The target is a universal stress protein family protein from Halobacteria.

Target sequence: MTLLVPFDGSALAEAALTRAVEFGEVFEQSVVVIAVVPQGNTTYARERGWIEADESFDTETIVSRLREQVTALAPDAAFRYERVPRAARAGSIAREIRRTARRSEASIVFIGSDNAGRLVTALSSVGGNVAADQTYDVLIVRHTD

Starting binder: MSTYEKMLELLRKIPKDDLEALEVLYRYYLKYASKSTDEDSEEMKEFRKEYKKIYEEAKKARQ

Folding the sequences together gives this model.
Amino acid sequence: MTLLVPFDGSALAEAALTRAVEFGEVFEQSVVVIAVVPQGNTTYARERGWIEADESFDTETIVSRLREQVTALAPDAAFRYERVPRAARAGSIAREIRRTARRSEASIVFIGSDNAGRLVTALSSVGGNVAADQTYDVLIVRHTD
Amino acid sequence: MSTYEKMLELLRKIPKDDLEALEVLYRYYLKYASKSTDEDSEEMKEFRKEYKKIYEEAKKARQ
């Protein structure tokens, strides 16, 4: 069983990661971080502070910076990333999160994001599957303190 | 520090109006307690007492 943290580099994502580490220390569960990177989406990357305003998009650089940020907060967490299409929306991001949650046998997904509402909706169920059958809890971290 | 002391510290960090987070923590407590051969310790009693207090406050805050 693992604790999964989608990580976009924001202060809320850092708070979510900290909360997951606290849970992991108490319940002896490993923490997995997933960064979902929209390919070539320079606007998205700049909005997240992954790159400077005059910097070109480079996935390896972005991933390296996010990994360093995560390692500073949670040196024992496993770090993973997935690429998604440039125009990916919350549904595509949530799909990668769900896929990672299943593969890592996640028990809780910790969401700290300005987009938390859309992500939680997409994680809970879309189409024919109802949220009542999901194998993990979703915990929203709404505060940075 | 014991696991139950760590659970109490975590419980106190959860925002008082976050009923869903409190329920997740309690489900984890129950799962941990069911695997343990620990007796009803003073620490377990303190956790359940504090949880009940905080949970009732969170229910009121939602109203």

All structures and binding effects described here are computed predictions, not measurements.

## Mutant 1

Problem: What does changing the binder's V to L at position 24 do?

Solution: Predicted binding stays about level. V24, in helix 2, rests against target I108, D137 and L139; the longer leucine keeps only D137 and L139. The starting design remains the incumbent, the best so far.

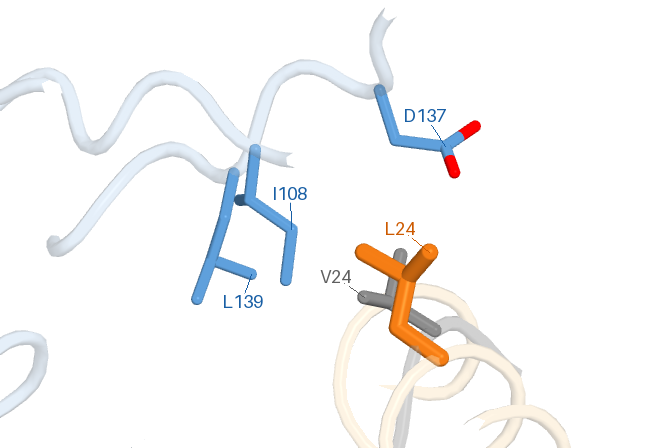
V to L at position 24, with the old side chain gray, the new one orange, and target I108, D137 and L139 blue. Throughout, dashed lines are the polar contacts of just the one model drawn; some don't hold up in repeat predictions, and the text doesn't count them.

## Mutant 2

Problem: What about L to V at position 10 with L to H at position 25?

Solution: The pair is predicted to diminish binding. L10 in helix 1 and L25 in helix 2 both meet target F23, and L25 also meets F27. Smaller or more polar residues may suit this aromatic patch poorly, but the mutant cannot be placed reliably.

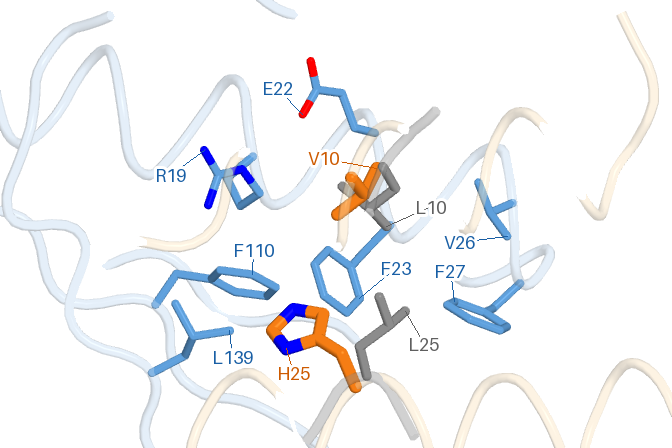
Substitutions at positions 10 and 25, overlaid on the incumbent's pose near target F23, V26 and F27.

## Mutant 3

Problem: How does E to N at position 20 fare?

Solution: It is predicted to boost binding and joins the incumbent. E20, in helix 2, has no lasting target contact, whereas asparagine hydrogen-bonds to the backbone of target V138 and I140. Unlike a carboxylate, an amide both donates and accepts hydrogen bonds, which probably suits this strand.

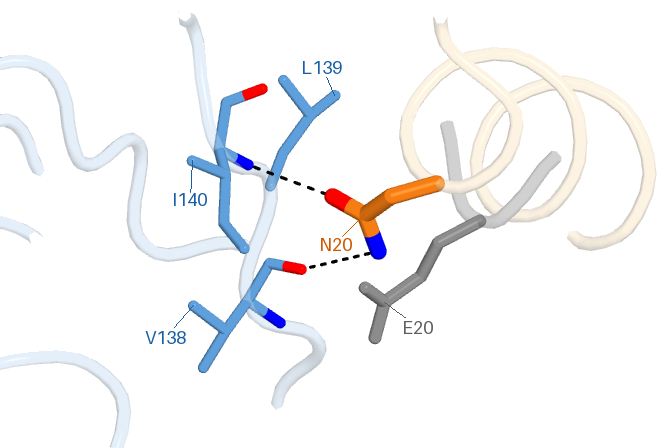
E to N at position 20, beside target V138, L139 and I140.

## Mutant 4

Problem: What follows from N to Q at position 20 with Y to Q at position 28?

Solution: This is a far better predicted binder, and both substitutions carry forward. Q20 retains the backbone bonds. In helix 2, Q28 still touches target F27 and I108, adds F23, and hydrogen-bonds to target Q29 instead of S107. The slimmer residue may fit better, though neither substitution is tested alone.

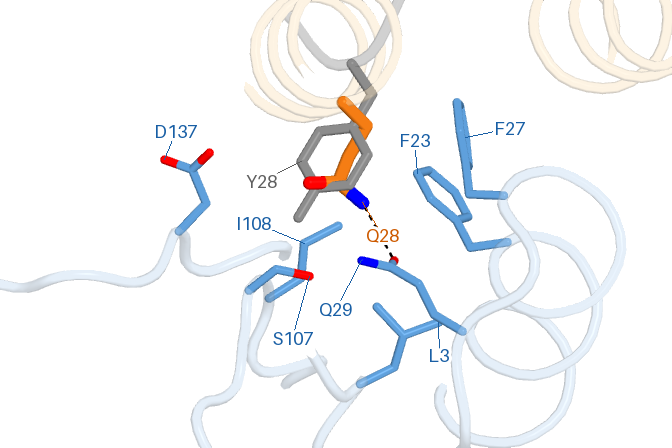
Y to Q at position 28, among target F23, F27, Q29, S107 and I108.

## Mutant 5

Problem: Does A to L at position 61 matter?

Solution: The mutant is expected to be a stronger binder and becomes the incumbent. Neither residue at this helix 3 position steadily touches the target. Elsewhere, binder D18 gains a salt bridge to target R142, but the contacts do not show how the substitution would cause that.

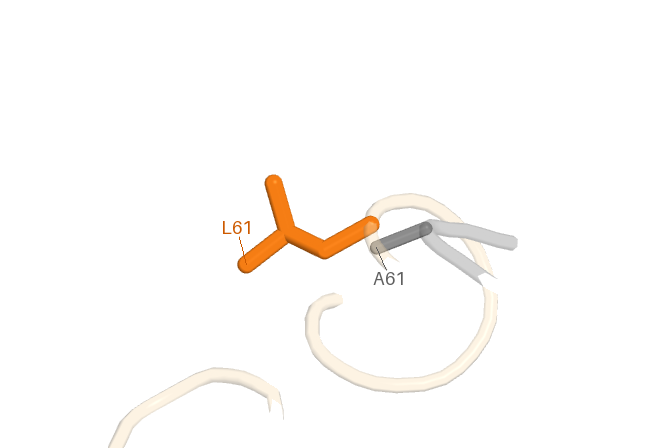
A to L at position 61, with no target residue close enough to draw.

## Mutant 6

Problem: What happens with L to W at both positions 10 and 25?

Solution: The result is a far poorer predicted binder, with no dependable placement. The incumbent's leucines together cover target F23, V26 and F27, and two tryptophans are plausibly too bulky for that space.

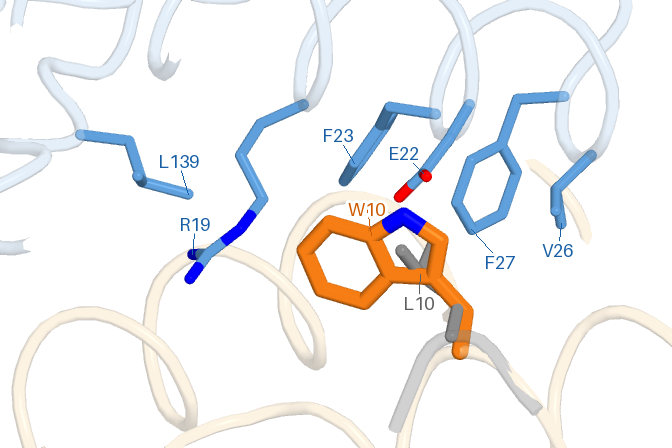
L to W at position 10, near target F23, V26 and F27.

## Mutant 7

Problem: What is the effect of E to P at position 42?

Solution: Predicted binding is essentially unchanged, so the incumbent stays. Proline can disrupt helices, but appears tolerated at this helix 3 site, where neither residue holds a target contact.

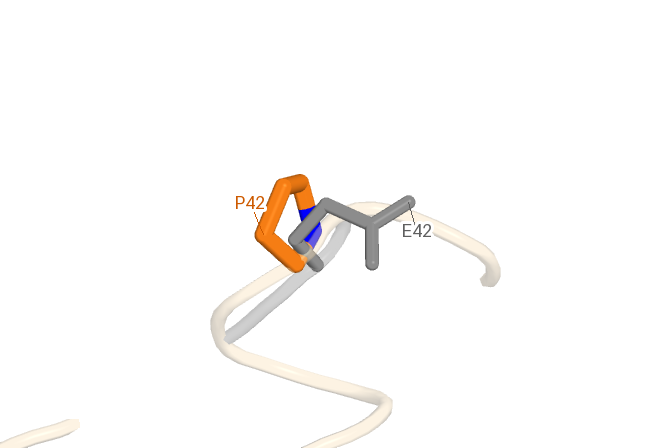
E to P at position 42, with no target residue nearby.

## Mutant 8

Problem: How do K to Y at position 13 and R to H at position 27 fare together?

Solution: They are predicted to diminish binding greatly. K13, in helix 1, forms a salt bridge with target E22; tyrosine only grazes target R19. In helix 2, H27 still touches target D137, but a hydrogen bond replaces arginine's salt bridge. Binder D18 also loses its bridge to target R142, so lost charge pairing is a likely cause.

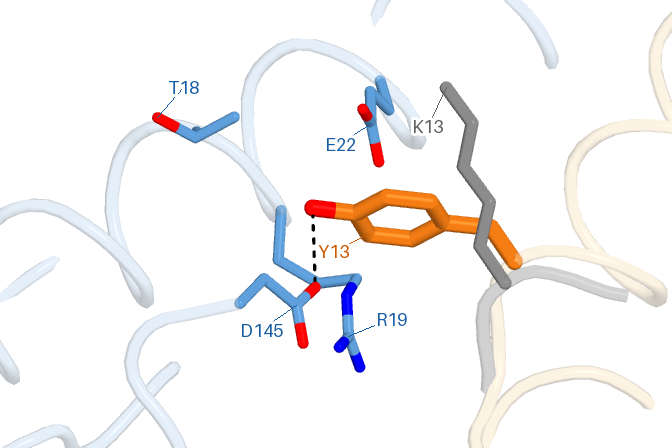
K to Y at position 13, near target R19 and E22.

## Mutant 9

Problem: What does M to Y at position 7 do?

Solution: A much weaker binder is expected. Tyrosine in helix 1 touches target V26 and F27, as methionine does, and binder Q20 gains target L139. However, binder L25 loses target F23, binder R27 stops packing against target D137, and binder Q28 loses its hydrogen bond to target Q29. The rigid ring may displace helix 2.

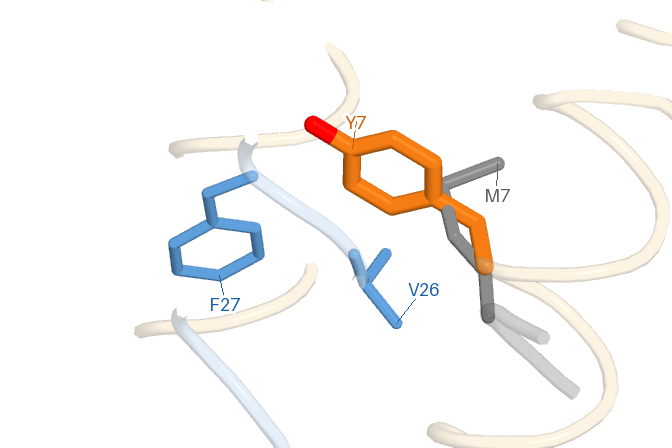
M to Y at position 7, beside target V26 and F27.

## Mutant 10

Problem: What comes of K to R at position 13, D to W at position 18 and K to Y at position 35?

Solution: This is a poorer predicted binder. R13 keeps the charge but merely brushes target R19 and E22. In the loop, W18 trades the bridge to target R142 for packing against R19, L139 and V141. Target L139 also gains binder Q20 and loses binder V24, while position 35 stays unengaged. The new packing may not repay the lost salt bridges.

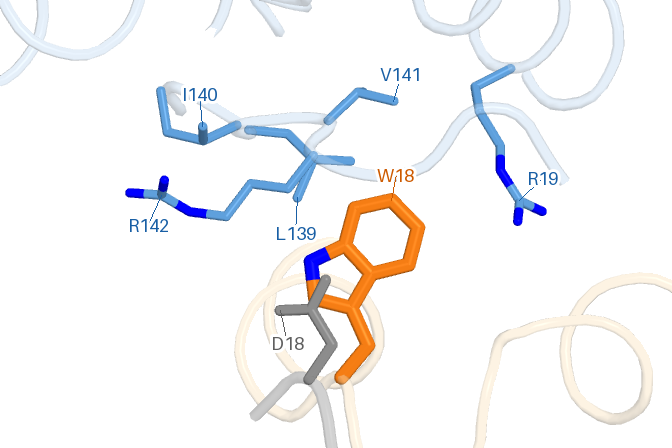
D to W at position 18, near target R19, L139, V141 and R142.

## Mutant 11

Problem: What about Y to F at position 29 of the binder?

Solution: Predicted binding holds about steady, and the incumbent is kept. Either ring in helix 2 only skims target F27, suggesting that the hydroxyl contributes little.

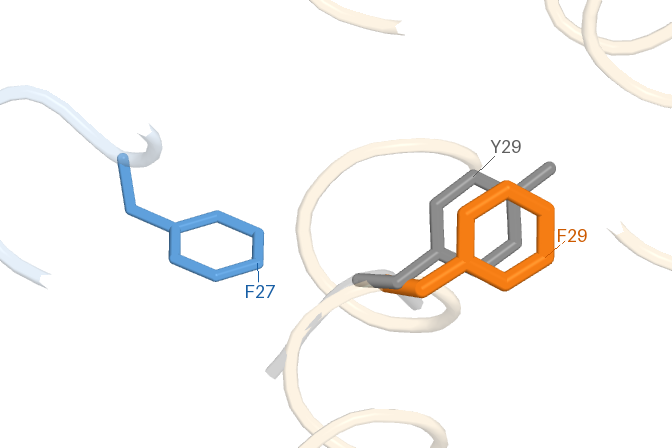
Y to F at position 29, beside target F27.

## Mutant 12

Problem: What follows from D to R at position 18 with Q to F at position 20?

Solution: The mutant is expected to be a far weaker binder, and its placement is uncertain. Arginine may repel target R142, the partner of binder D18, and a phenyl ring cannot hydrogen-bond to the backbone of target V138 and I140.

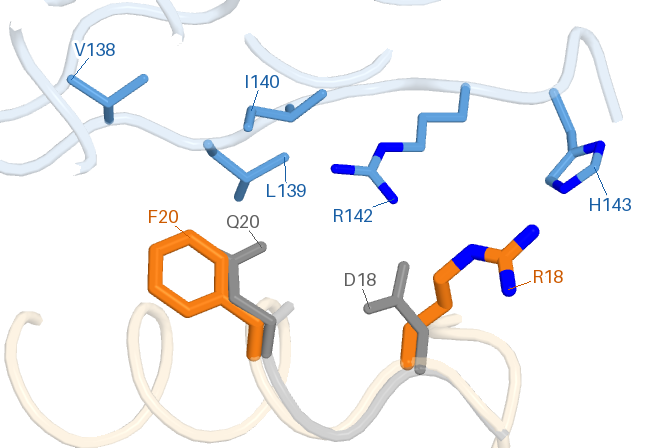
Substitutions at positions 18 and 20, near target V138, I140 and R142.

## Mutant 13

Problem: How does the binder respond to K to L at position 13, L to H at position 25 and K to W at position 35?

Solution: These substitutions are predicted to diminish binding sharply. L13 gives up the bridge to target E22, and H25 keeps target F23 but loses F27. Position 35, in helix 2, has no stable contact before or after, so the other two are the likelier causes.

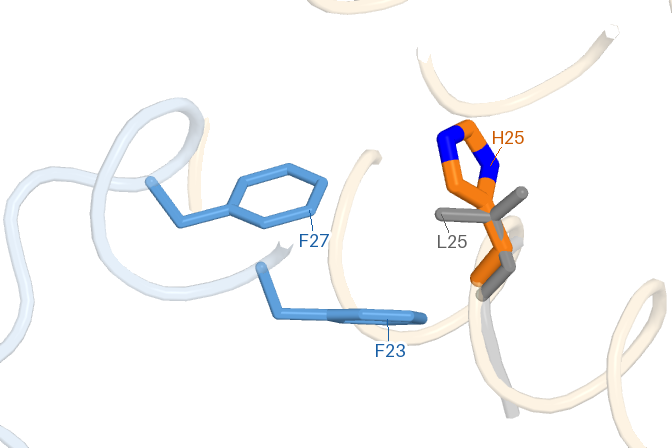
L to H at position 25, beside target F23 and F27.

## Mutant 14

Problem: What happens with Q to M at position 20 and L to I at position 25?

Solution: A weaker binder is expected. Methionine lacks the amide for the backbone bonds and scarcely reaches target V138. I25 keeps target F23, but target F27 loses both this residue and binder Y32 while gaining binder L10. Missing hydrogen bonds, altered branching or both could be responsible.

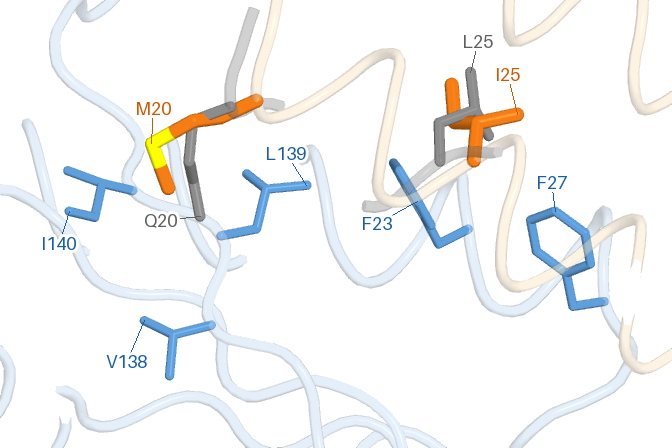
Substitutions at positions 20 and 25, with target F23, F27, V138 and I140.

## Mutant 15

Problem: Does I to K at position 54 matter?

Solution: Predicted binding is about the same, and the incumbent stands. Neither residue at this helix 3 position engages the target, which may explain why the charge is tolerated.

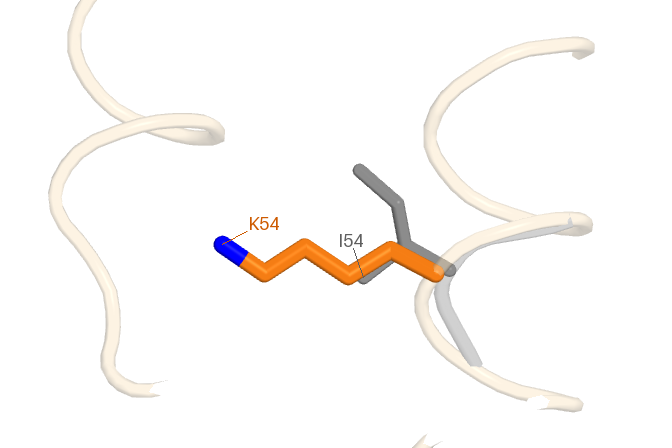
I to K at position 54, with no target residue in range.

## Mutant 16

Problem: What results from I to Y at position 14, L to W at position 25 and R to H at position 27?

Solution: The mutant is a much poorer predicted binder. Loop residue I14 touches target R19, and tyrosine adds F23 and L139. W25 retains target F23 and F27, while H27 again exchanges the salt bridge to target D137 for a hydrogen bond. Lost charge or crowding may outweigh the added contacts.

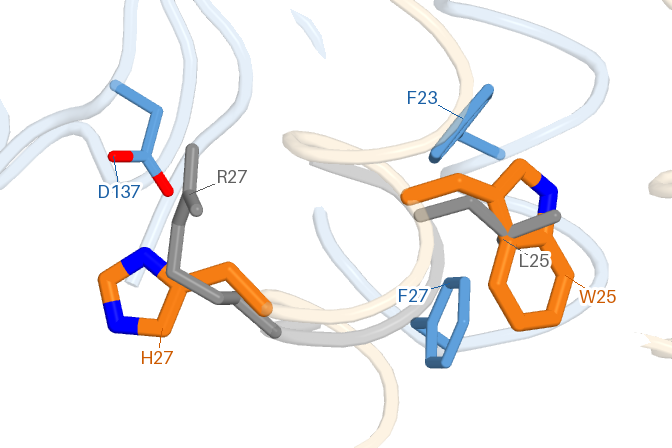
Substitutions at positions 25 and 27, with target F23, F27 and D137.

## Mutant 17

Problem: What comes of E to A at position 9, Q to N at position 20 and Y to A at position 29?

Solution: Together they are predicted to boost binding, and all three are kept. Position 9, in helix 1, remains without a steady partner, and N20 preserves the backbone bonds to target V138 and I140. A29 settles against target F27, which tyrosine only skims, and binder L10 gains target E22. Alanine may allow a closer approach, but no substitution is isolated.

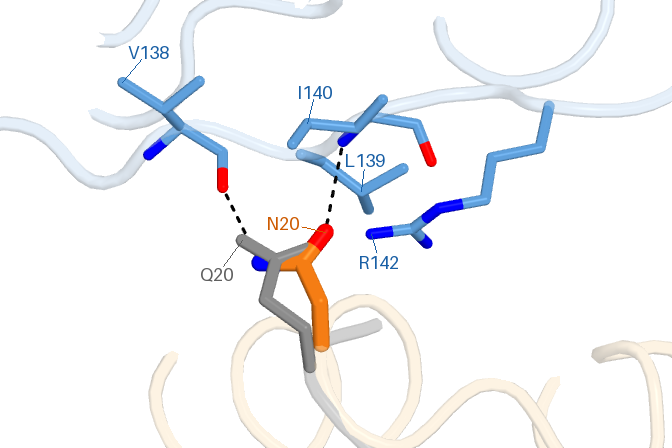
Q to N at position 20, near target V138, L139, I140 and R142.

## What the target wants

Mutant 17 is the best overall, a far better predicted binder than the start, with a confidently modelled interface. It carries A9, N20, Q28, A29 and L61.

Final binder: MSTYEKMLALLRKIPKDDLNALEVLYRQALKYASKSTDEDSEEMKEFRKEYKKIYEEAKKLRQ

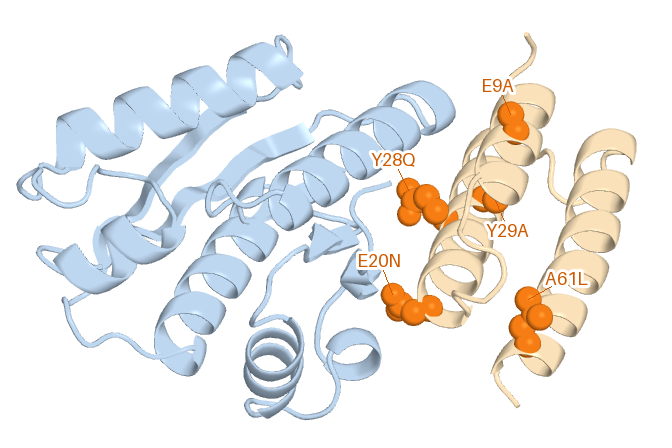
The final complex, with the target pale blue, the binder pale orange, and side chains that differ from the start as orange spheres.

The predictions favor moderately sized nonpolar residues, M7, L10 and L25, over target F23, V26 and F27, with binder K6, A29 and Y32 also touching that patch. Binder A21 and V24 cover target L139, and V24 also reaches I108.

They also favor an amide, N or Q, at position 20 to pair with the backbone of target V138 and I140. Binder Q28 bonds to target Q29, although it, like A29, arrives only alongside other substitutions. Binder K13, D18 and R27 supply opposite charges for target E22, R142 and D137, respectively. L61 helps predicted binding without a steady contact of its own.

The predictions disfavor tyrosine at position 7, along with combinations that replace the leucines at 10 or 25, remove the amide at 20, or break the salt bridges, even when a larger ring adds contacts.